Substitutions in a nanobody designed against Halomonas thioesterase-3

Target, thioesterase-3 from Halomonas: MDHRVARSTVRVRGFHLDGYAHVNNARYLEFLEEGRWAYFEQQFDLAALFNEGLAVVAVNLNINYRRAAVMNDELEILTSLSAINHRSAVMHQAIHRVVDGKRIADADFTFMLLDTRSGRTMAIEQKLREILVPLVLARNALQG

Starting nanobody (VHH): EVQLVESGGGLVQAGGSLRLSCVASGIISNTNNMAWYRQPPGNERDWVATISSRSTSYADSVKGRFTVSRDNAKNTLYLQMNSLEPEDTATYYCWDNRRNIWGQGTLVTVSS

Predicted complex (target, then binder):
Amino acid sequence: MDHRVARSTVRVRGFHLDGYAHVNNARYLEFLEEGRWAYFEQQFDLAALFNEGLAVVAVNLNINYRRAAVMNDELEILTSLSAINHRSAVMHQAIHRVVDGKRIADADFTFMLLDTRSGRTMAIEQKLREILVPLVLARNALQG
Amino acid sequence: EVQLVESGGGLVQAGGSLRLSCVASGIISNTNNMAWYRQPPGNERDWVATISSRSTSYADSVKGRFTVSRDNAKNTLYLQMNSLEPEDTATYYCWDNRRNIWGQGTLVTVSS
């Protein structure tokens, strides 16, 4: 797998399900969030970033629910960086069912970098841009 | 609306211990990455510790002395602070990364 892609997995359990025996829509947001943290842990030394006063803050999450997942489905969450703008960046995420490769959900997560020392968001320039640009993949890289 | 309320600060002698609490008014889960920051008097906010579903991490200055933990059933984040030093004097803030919200802070004063 491309080193610019992070993969995480979850087995659907009863506590994930709604009254229709499908994964609750809010649980997908949690699966996606865990996937993003797996991505950051894979790509960066998080303690070093926190010491530098950097944090990631959400701007927008656009999620598409394609198919319901059910008890005992094994889901894989794929996460990569798909775009860098002047003051924001986008991660593209895809959730597949492992057994048949079917797309369960996909999302675009837009974020900014927060300088926790000042409380202000930061432009993605110079050193930050040099770190992030090599990680960018086209959104279709996660389609399988 | 989720709010964070820190407590447990106070005056303590060097070498002493304190336990800080941060109670969330709403439900938190393991996927909420949460952290402790501190702001020494007259200075900017510094990172102290982060807890995620996967791990904990600490600033070098507190490693081995401080422990971050949480009890999701109580919607509470904790910071156990041992072997306190005067340099630990600060207002301590709880942060929820998911929501980008901060508590109001609790003051810790460590006297020599």

Residues are numbered sequentially along each chain, without an antibody numbering scheme. All structures and binding effects below were predicted by computation, and none is an experimental finding.

The site had a helical part and a strand part. The target's helices presented the acidic E30, E33, E34 and E41, along with W37, L46, A47, F50 and N51. Its strands contributed A55, V56, V57 and L114, and a loop added T116 and R117. In the starting model, CDR1 and CDR2 of the binder faced the helices, while CDR3 reached from target E33 and W37 to the strands. In the binder's framework, W47 lay against target A47, F50 and N51, Y37 against target T116, and E44 against target R117.

Each mutant was made from the best design so far, called the reference, and compared with it. The starting nanobody was the first reference.

Mutant 1. T31→R in CDR1 was combined with T50→R in CDR2. Binder T31 had rested on target E30 and hydrogen-bonded to E33, and binder T50 had rested on target F50. Computed binding went down sharply, and neither substitution was kept. The mutant could not be placed on the target with confidence, so its contacts were unknown. Arginine might seem suited to an acidic surface, but these long, charged side chains may not have fitted where threonines had been.

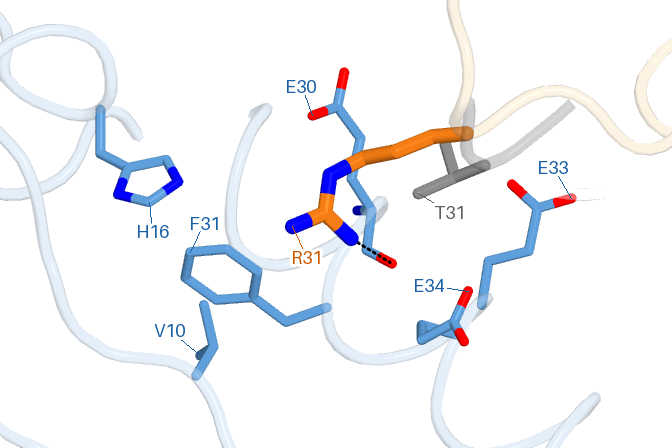
T31→R near target E30, E33 and E34, with the old side chain in gray, the new one in orange and target residues in blue. Here and below, any dashes link polar atoms that lie close in one sampled model; the discussion ignores those that don't recur across predictions.

Mutant 2. N33→I in CDR1 was paired with R54→G in CDR2. Binder N33 had touched target W37, and binder R54 had formed salt bridges with target E34 and E41. The pair was computed to be strongly unfavorable and was dropped. Again there was no reliable model of the complex. Glycine cannot replace the charge pairing of arginine, which was a plausible cause, although the branched isoleucine may also have fitted poorly.

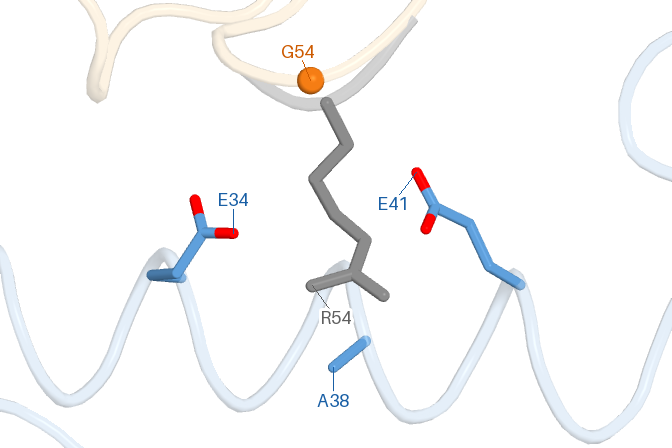
R54→G, laid onto the earlier design's pose, with target E34, A38 and E41.

Mutant 3. S52→T and S57→A both lay in CDR2, where S52 had only grazed target E41 and S57 had only grazed target F50. This mutant was a poorer predicted binder, leaving the reference unchanged. Binder T52 settled against target W37, and binder A57 made no lasting contact. These small changes in contact did not explain the decline.

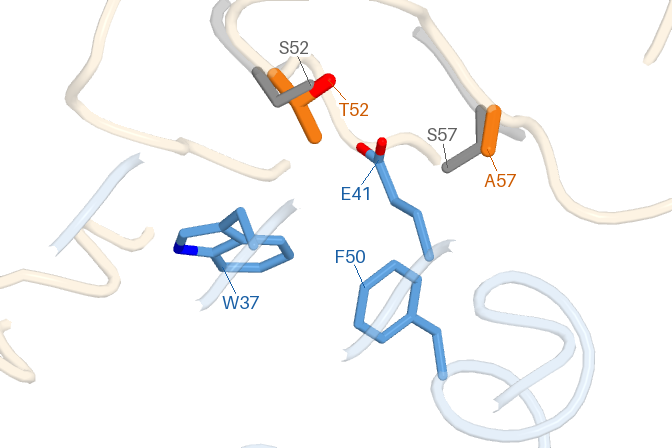
S52→T and S57→A, with target W37, E41 and F50.

Mutant 4. N33→A shortened the CDR1 side chain lying on target W37, and S57→T added a methyl group to the CDR2 residue that brushed target F50. Computed binding went up, and the mutant became the reference with both substitutions. Binder A33 still touched target W37, and binder T57 still only brushed target F50. Binder S52 and R54 now also lay against target W37, and framework W102 reached target T116. Binder N97 lost its contact with target W37, and binder R98 stopped packing against target E33 but kept its salt bridge. A small nonpolar side chain at 33 may have let CDR2 close around the tryptophan, though the two substitutions were not tested separately.

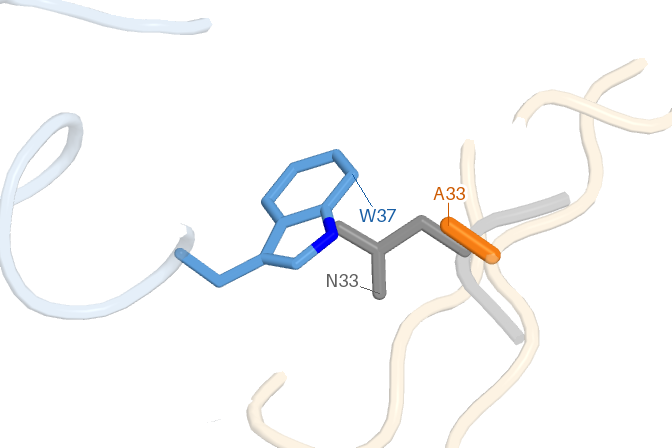
N33→A beside target W37.

Mutant 5. N32→H in CDR1 accompanied R98→H in CDR3. Binder N32 had been in marginal contact with target E33, and binder R98 had formed a salt bridge with it. Computed binding was essentially unchanged, so mutant 4 remained the reference. Binder H32 stayed marginal, H98 hydrogen-bonded to target E33, and binder W95 gained contact with target V57. The histidine's hydrogen bond, perhaps helped by that extra packing, may have made up for the salt bridge.

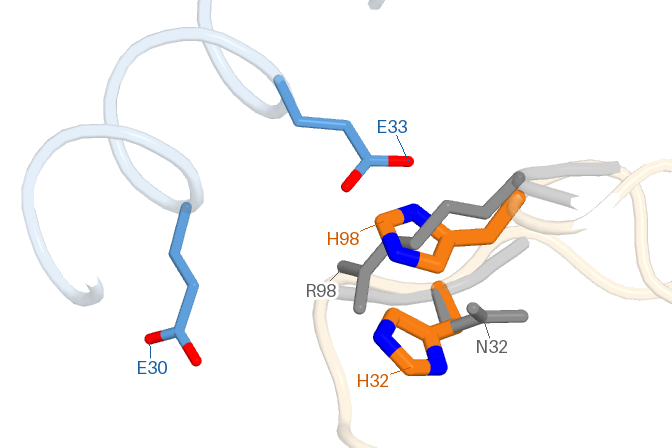
R98→H and N32→H, with target E30 and E33.

Mutant 6. R54→H in CDR2 was made together with N97→Y in CDR3. Binder R54 had stretched along target E34, W37, A38 and E41, pairing with the glutamates, and binder N97 had hydrogen-bonded to the backbone of target V56. The combination was computed to be unfavorable and was not carried forward. Binder H54 hardly reached target E34, while Y97 lay against target W37 and F50 without the backbone bond. Binder T31 gained contact with target E34 and binder N100 bonded to the backbone of target A58, but binder W95 left target A55. The added aromatic packing apparently did not repay the lost polar interactions.

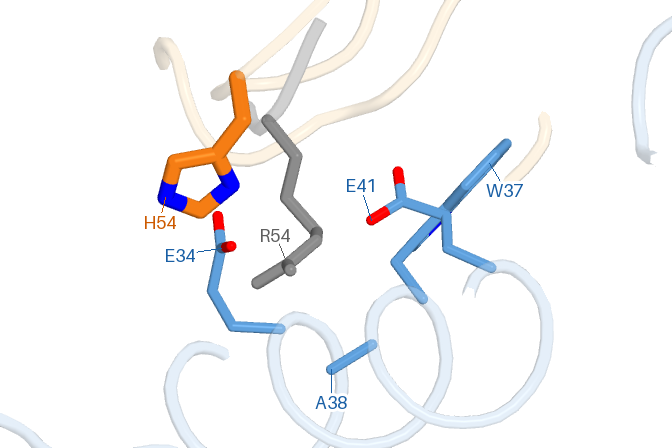
R54→H, with target E34, W37, A38 and E41.

Mutant 7. S52→H and S53→N replaced adjacent CDR2 serines, of which S52 had touched target W37 and S53 had hydrogen-bonded to target E34. The result was a better predicted binder, and it took over as the reference. Binder H52 both lay against target W37 and hydrogen-bonded to E34, and binder N53 preserved the hydrogen bond made by S53. Binder T31 came to rest on target E34, while binder R54 gave up its contacts with target E34 and W37. Histidine probably suited this spot because its ring can pack on a tryptophan while donating a hydrogen bond to a carboxylate, although N53 may have shared in the gain.

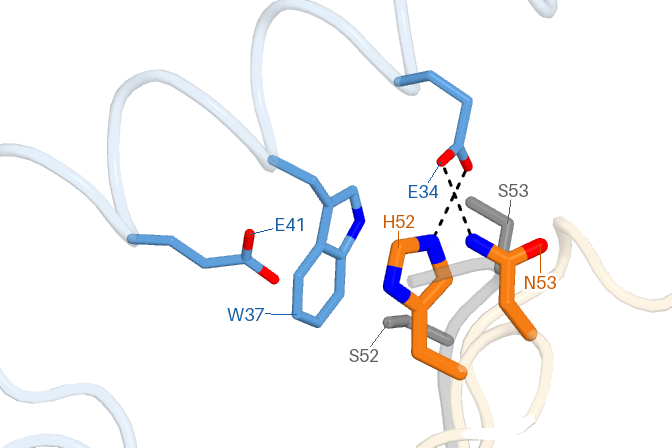
S52→H and S53→N, with target E34, W37 and E41.

Mutant 8. R98→E and N100→L were both in CDR3. Binder R98 had packed against target E33 and formed a salt bridge with it, and binder N100 had touched target V57. Computed binding fell steeply, and the reference stood. No dependable pose emerged. The likeliest reason was that the charge reversal put a carboxylate next to target E33, but the leucine's effect could not be separated from this.

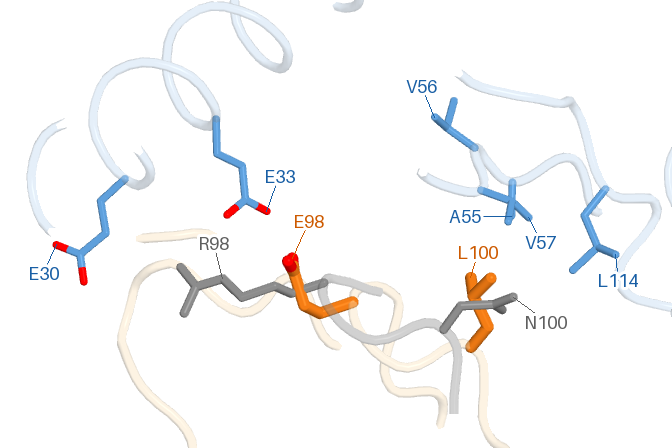
N100→L and R98→E, with target E30, E33, A55, V56, V57 and L114.

Mutant 9. A33→S added a hydroxyl to the CDR1 residue on target W37, and N53→L replaced a CDR2 residue that hydrogen-bonded to target E34. The mutant was a much poorer predicted binder and was set aside. Binder S33 still touched target W37, and binder L53 rested on target E34 with no hydrogen bond. Both changes may have been mismatches, one putting a polar group against an aromatic ring and the other a hydrocarbon against a carboxylate.

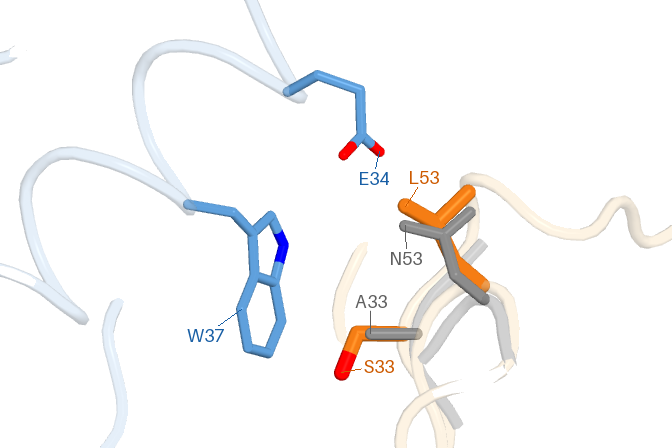
A33→S and N53→L, with target E34 and W37.

Mutant 10. A33→N and H52→S restored the starting residues at two binder positions. Both A33 and H52 had touched target W37, and H52 had also hydrogen-bonded to target E34. Computed binding went down, so A33 and H52 were retained. Binder N33 stayed on target W37 and binder T31 gained contact with target E30, but S52 had no stable partner. Losing the histidine's packing and hydrogen bond probably contributed, as may the return of a polar residue at 33.

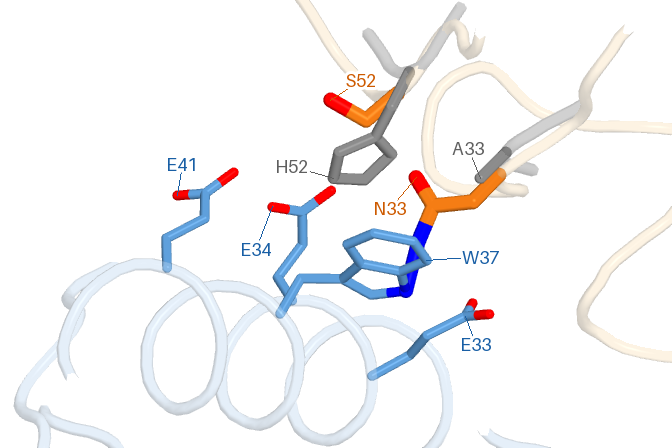
H52→S and A33→N, with target E33, E34, W37 and E41.

Mutant 11. T57→P in CDR2 was combined with R98→S in CDR3. Binder T57 had made no consistent contact in this reference, whereas R98 had held its salt bridge to target E33. The substitutions were computed to be highly unfavorable and were discarded. Binder P57 skimmed target A47 and F50, and binder S98 hydrogen-bonded to target E33. Since a hydrogen bond from histidine had been tolerated in mutant 5, the missing charge was probably not the whole explanation. Serine may have been too small, or proline may have strained the CDR2 backbone.

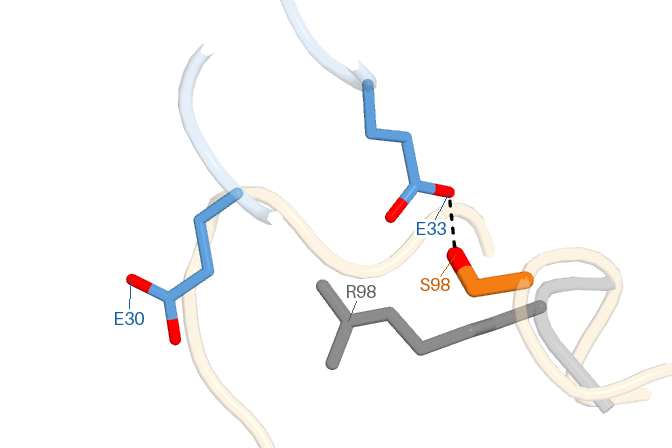
R98→S, with target E30 and E33.

Mutant 12. A33→S and H52→S put serine at two binder positions that touched target W37, with H52 also bonded to target E34. Computed binding dropped by a large margin, and mutant 7 remained the reference. Both serines touched target W37, but the hydrogen bond from position 52 was gone. Binder R54 regained its packing and salt bridge with target E34, and binder T31 shifted from target E34 to E30. This mutant differed from mutant 10 only at 33, so serine appeared less suitable there than asparagine, a difference the contacts did not readily explain.

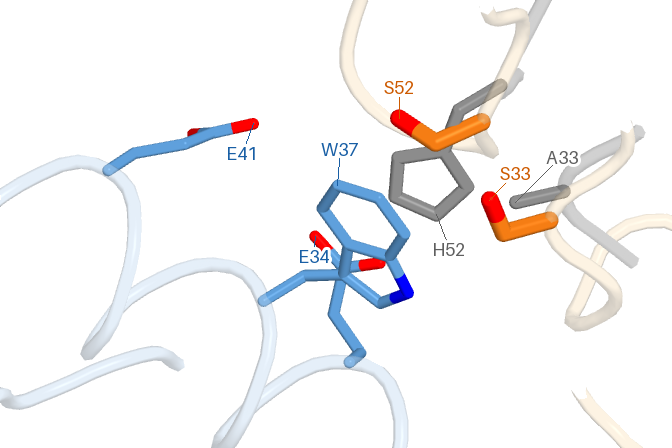
H52→S and A33→S, with target E34, W37 and E41.

Mutant 13. T31→N in CDR1 was paired with N100→F in CDR3. Binder T31 had rested on target E34, and binder N100 on target V57. This was a far poorer predicted binder, and neither change was adopted. Binder N31 only grazed target E30, E33 and E34. Binder F100 lay across target V57 and A58, while binder W95 lost contact with target A55. The bulky ring may have shifted CDR3 on the strand, and the looser fit at 31 may have added to the cost.

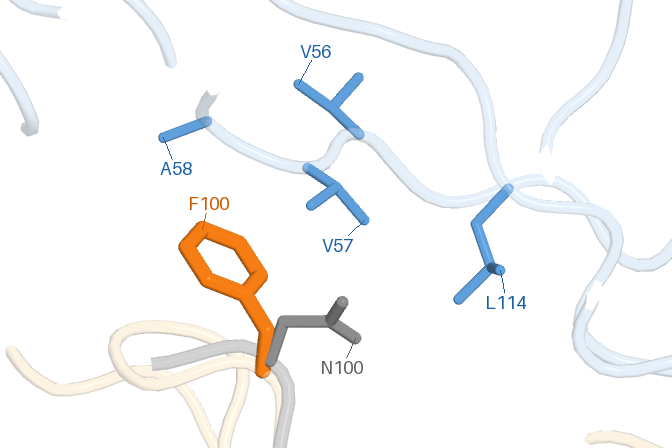
N100→F, with target V56, V57, A58 and L114.

Mutant 14. T50→I and T57→R were both in CDR2. Binder T50 had lain against target F50, and binder T57 had lacked a regular partner. The pair was computed to be favorable, and both substitutions passed into a new reference. Binder I50 kept the contact with target F50, and binder R57 formed a salt bridge with target E41 while packing against L46. Isoleucine probably offered the phenyl ring a more hydrophobic surface, and arginine was long enough to put an idle position to use. Their separate contributions were unknown.

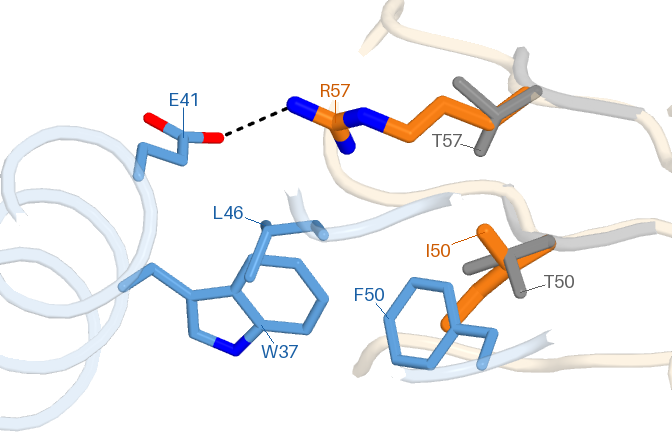
T57→R and T50→I, with target W37, E41, L46 and F50.

Mutant 15. N97→I and R98→E changed neighboring CDR3 residues. Binder N97 had hydrogen-bonded to the backbone of target V56, and binder R98 had paired with target E33. Computed binding went down heavily, leaving mutant 14 as the reference. Binder I97 only brushed target A55, V56 and V57. Binder E98 found a salt bridge with target R36 and a backbone hydrogen bond with target A58, but sat against the like-charged target E33. Elsewhere, the backbone of binder A33 bonded to target E33, binder W47 bonded to target N51, binder T31 moved from target E34 to E30, and binder W102 left target T116. Repulsion and the loss of the N97 bond likely outweighed the new interactions.

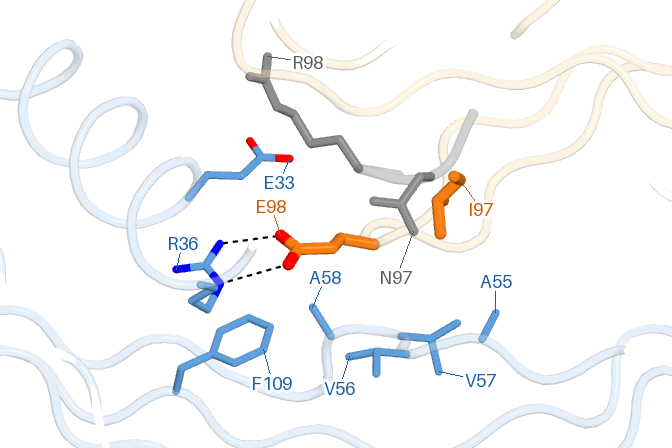
R98→E and N97→I, with target E33, R36, A55, V56, V57 and A58.

Mutant 16. A33→S in CDR1 accompanied R98→I in CDR3. Binder A33 had touched target W37, and binder R98 had made the salt bridge to target E33. The mutant was computed to be very unfavorable and was not kept. Neither new residue held a contact with the target, and binder T31 and W102 came away from target E34 and T116, respectively. Isoleucine offered the glutamate no polar partner, and serine at 33 had also appeared in other unfavorable mutants, so either could have loosened the interface.

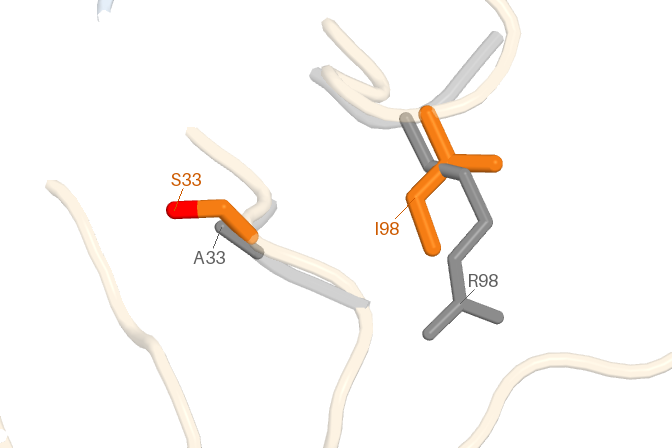
R98→I and A33→S, with the old binder laid onto the new pose and no target residue near enough to be drawn.

The best design overall was mutant 14, which differed from the start by N33→A, T50→I, S52→H, S53→N and S57→R. It was a far better predicted binder than the starting nanobody, and its interface was modelled with confidence.

Final nanobody: EVQLVESGGGLVQAGGSLRLSCVASGIISNTNAMAWYRQPPGNERDWVAIIHNRSTRYADSVKGRFTVSRDNAKNTLYLQMNSLEPEDTATYYCWDNRRNIWGQGTLVTVSS

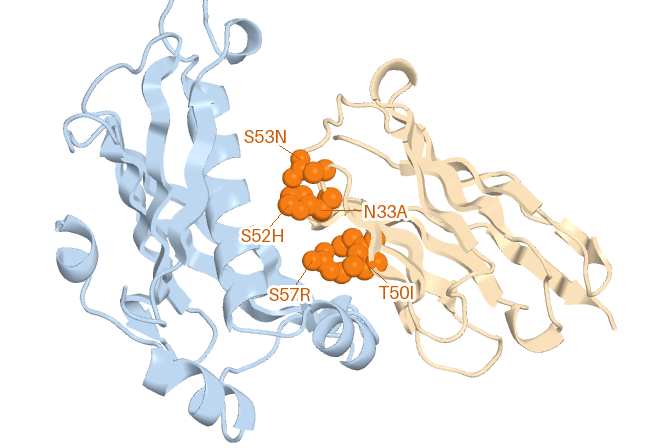
The whole final complex, with the target in pale blue, the binder in pale orange and side chains that differ from the start as orange spheres.

For this target, the predictions favored hydrogen-bond donors and well-placed positive charges opposite the helical glutamates. Binder R98 paired with target E33, with histidine an apparently tolerable alternative. Binder H52 and N53 bonded to target E34, with binder T31 packed alongside, and binder R57 paired with target E41. The aromatic residues were best met by a small nonpolar alanine at binder 33 and the H52 ring on target W37, and by hydrophobic binder I50 and W47 on target F50. Along the strand, the favored design kept binder W95 on target A55, N97 bonded to the backbone of target V56, and N100 on target V57. Framework Y37 and W102 covered target T116, and framework E44 lay against target R117.

The predictions disfavored mutants with glutamate, serine or isoleucine at binder 98, serine at 33, or large hydrophobic residues in place of the asparagines at 53, 97 and 100. Extra positive charge was not enough in itself, as arginines at 31 and 50 showed. Mutants that replaced binder R54 also fared poorly in the earlier references, although that residue was not among the final design's steady contacts. Because every mutant carried two substitutions, these preferences for individual positions remained inferences.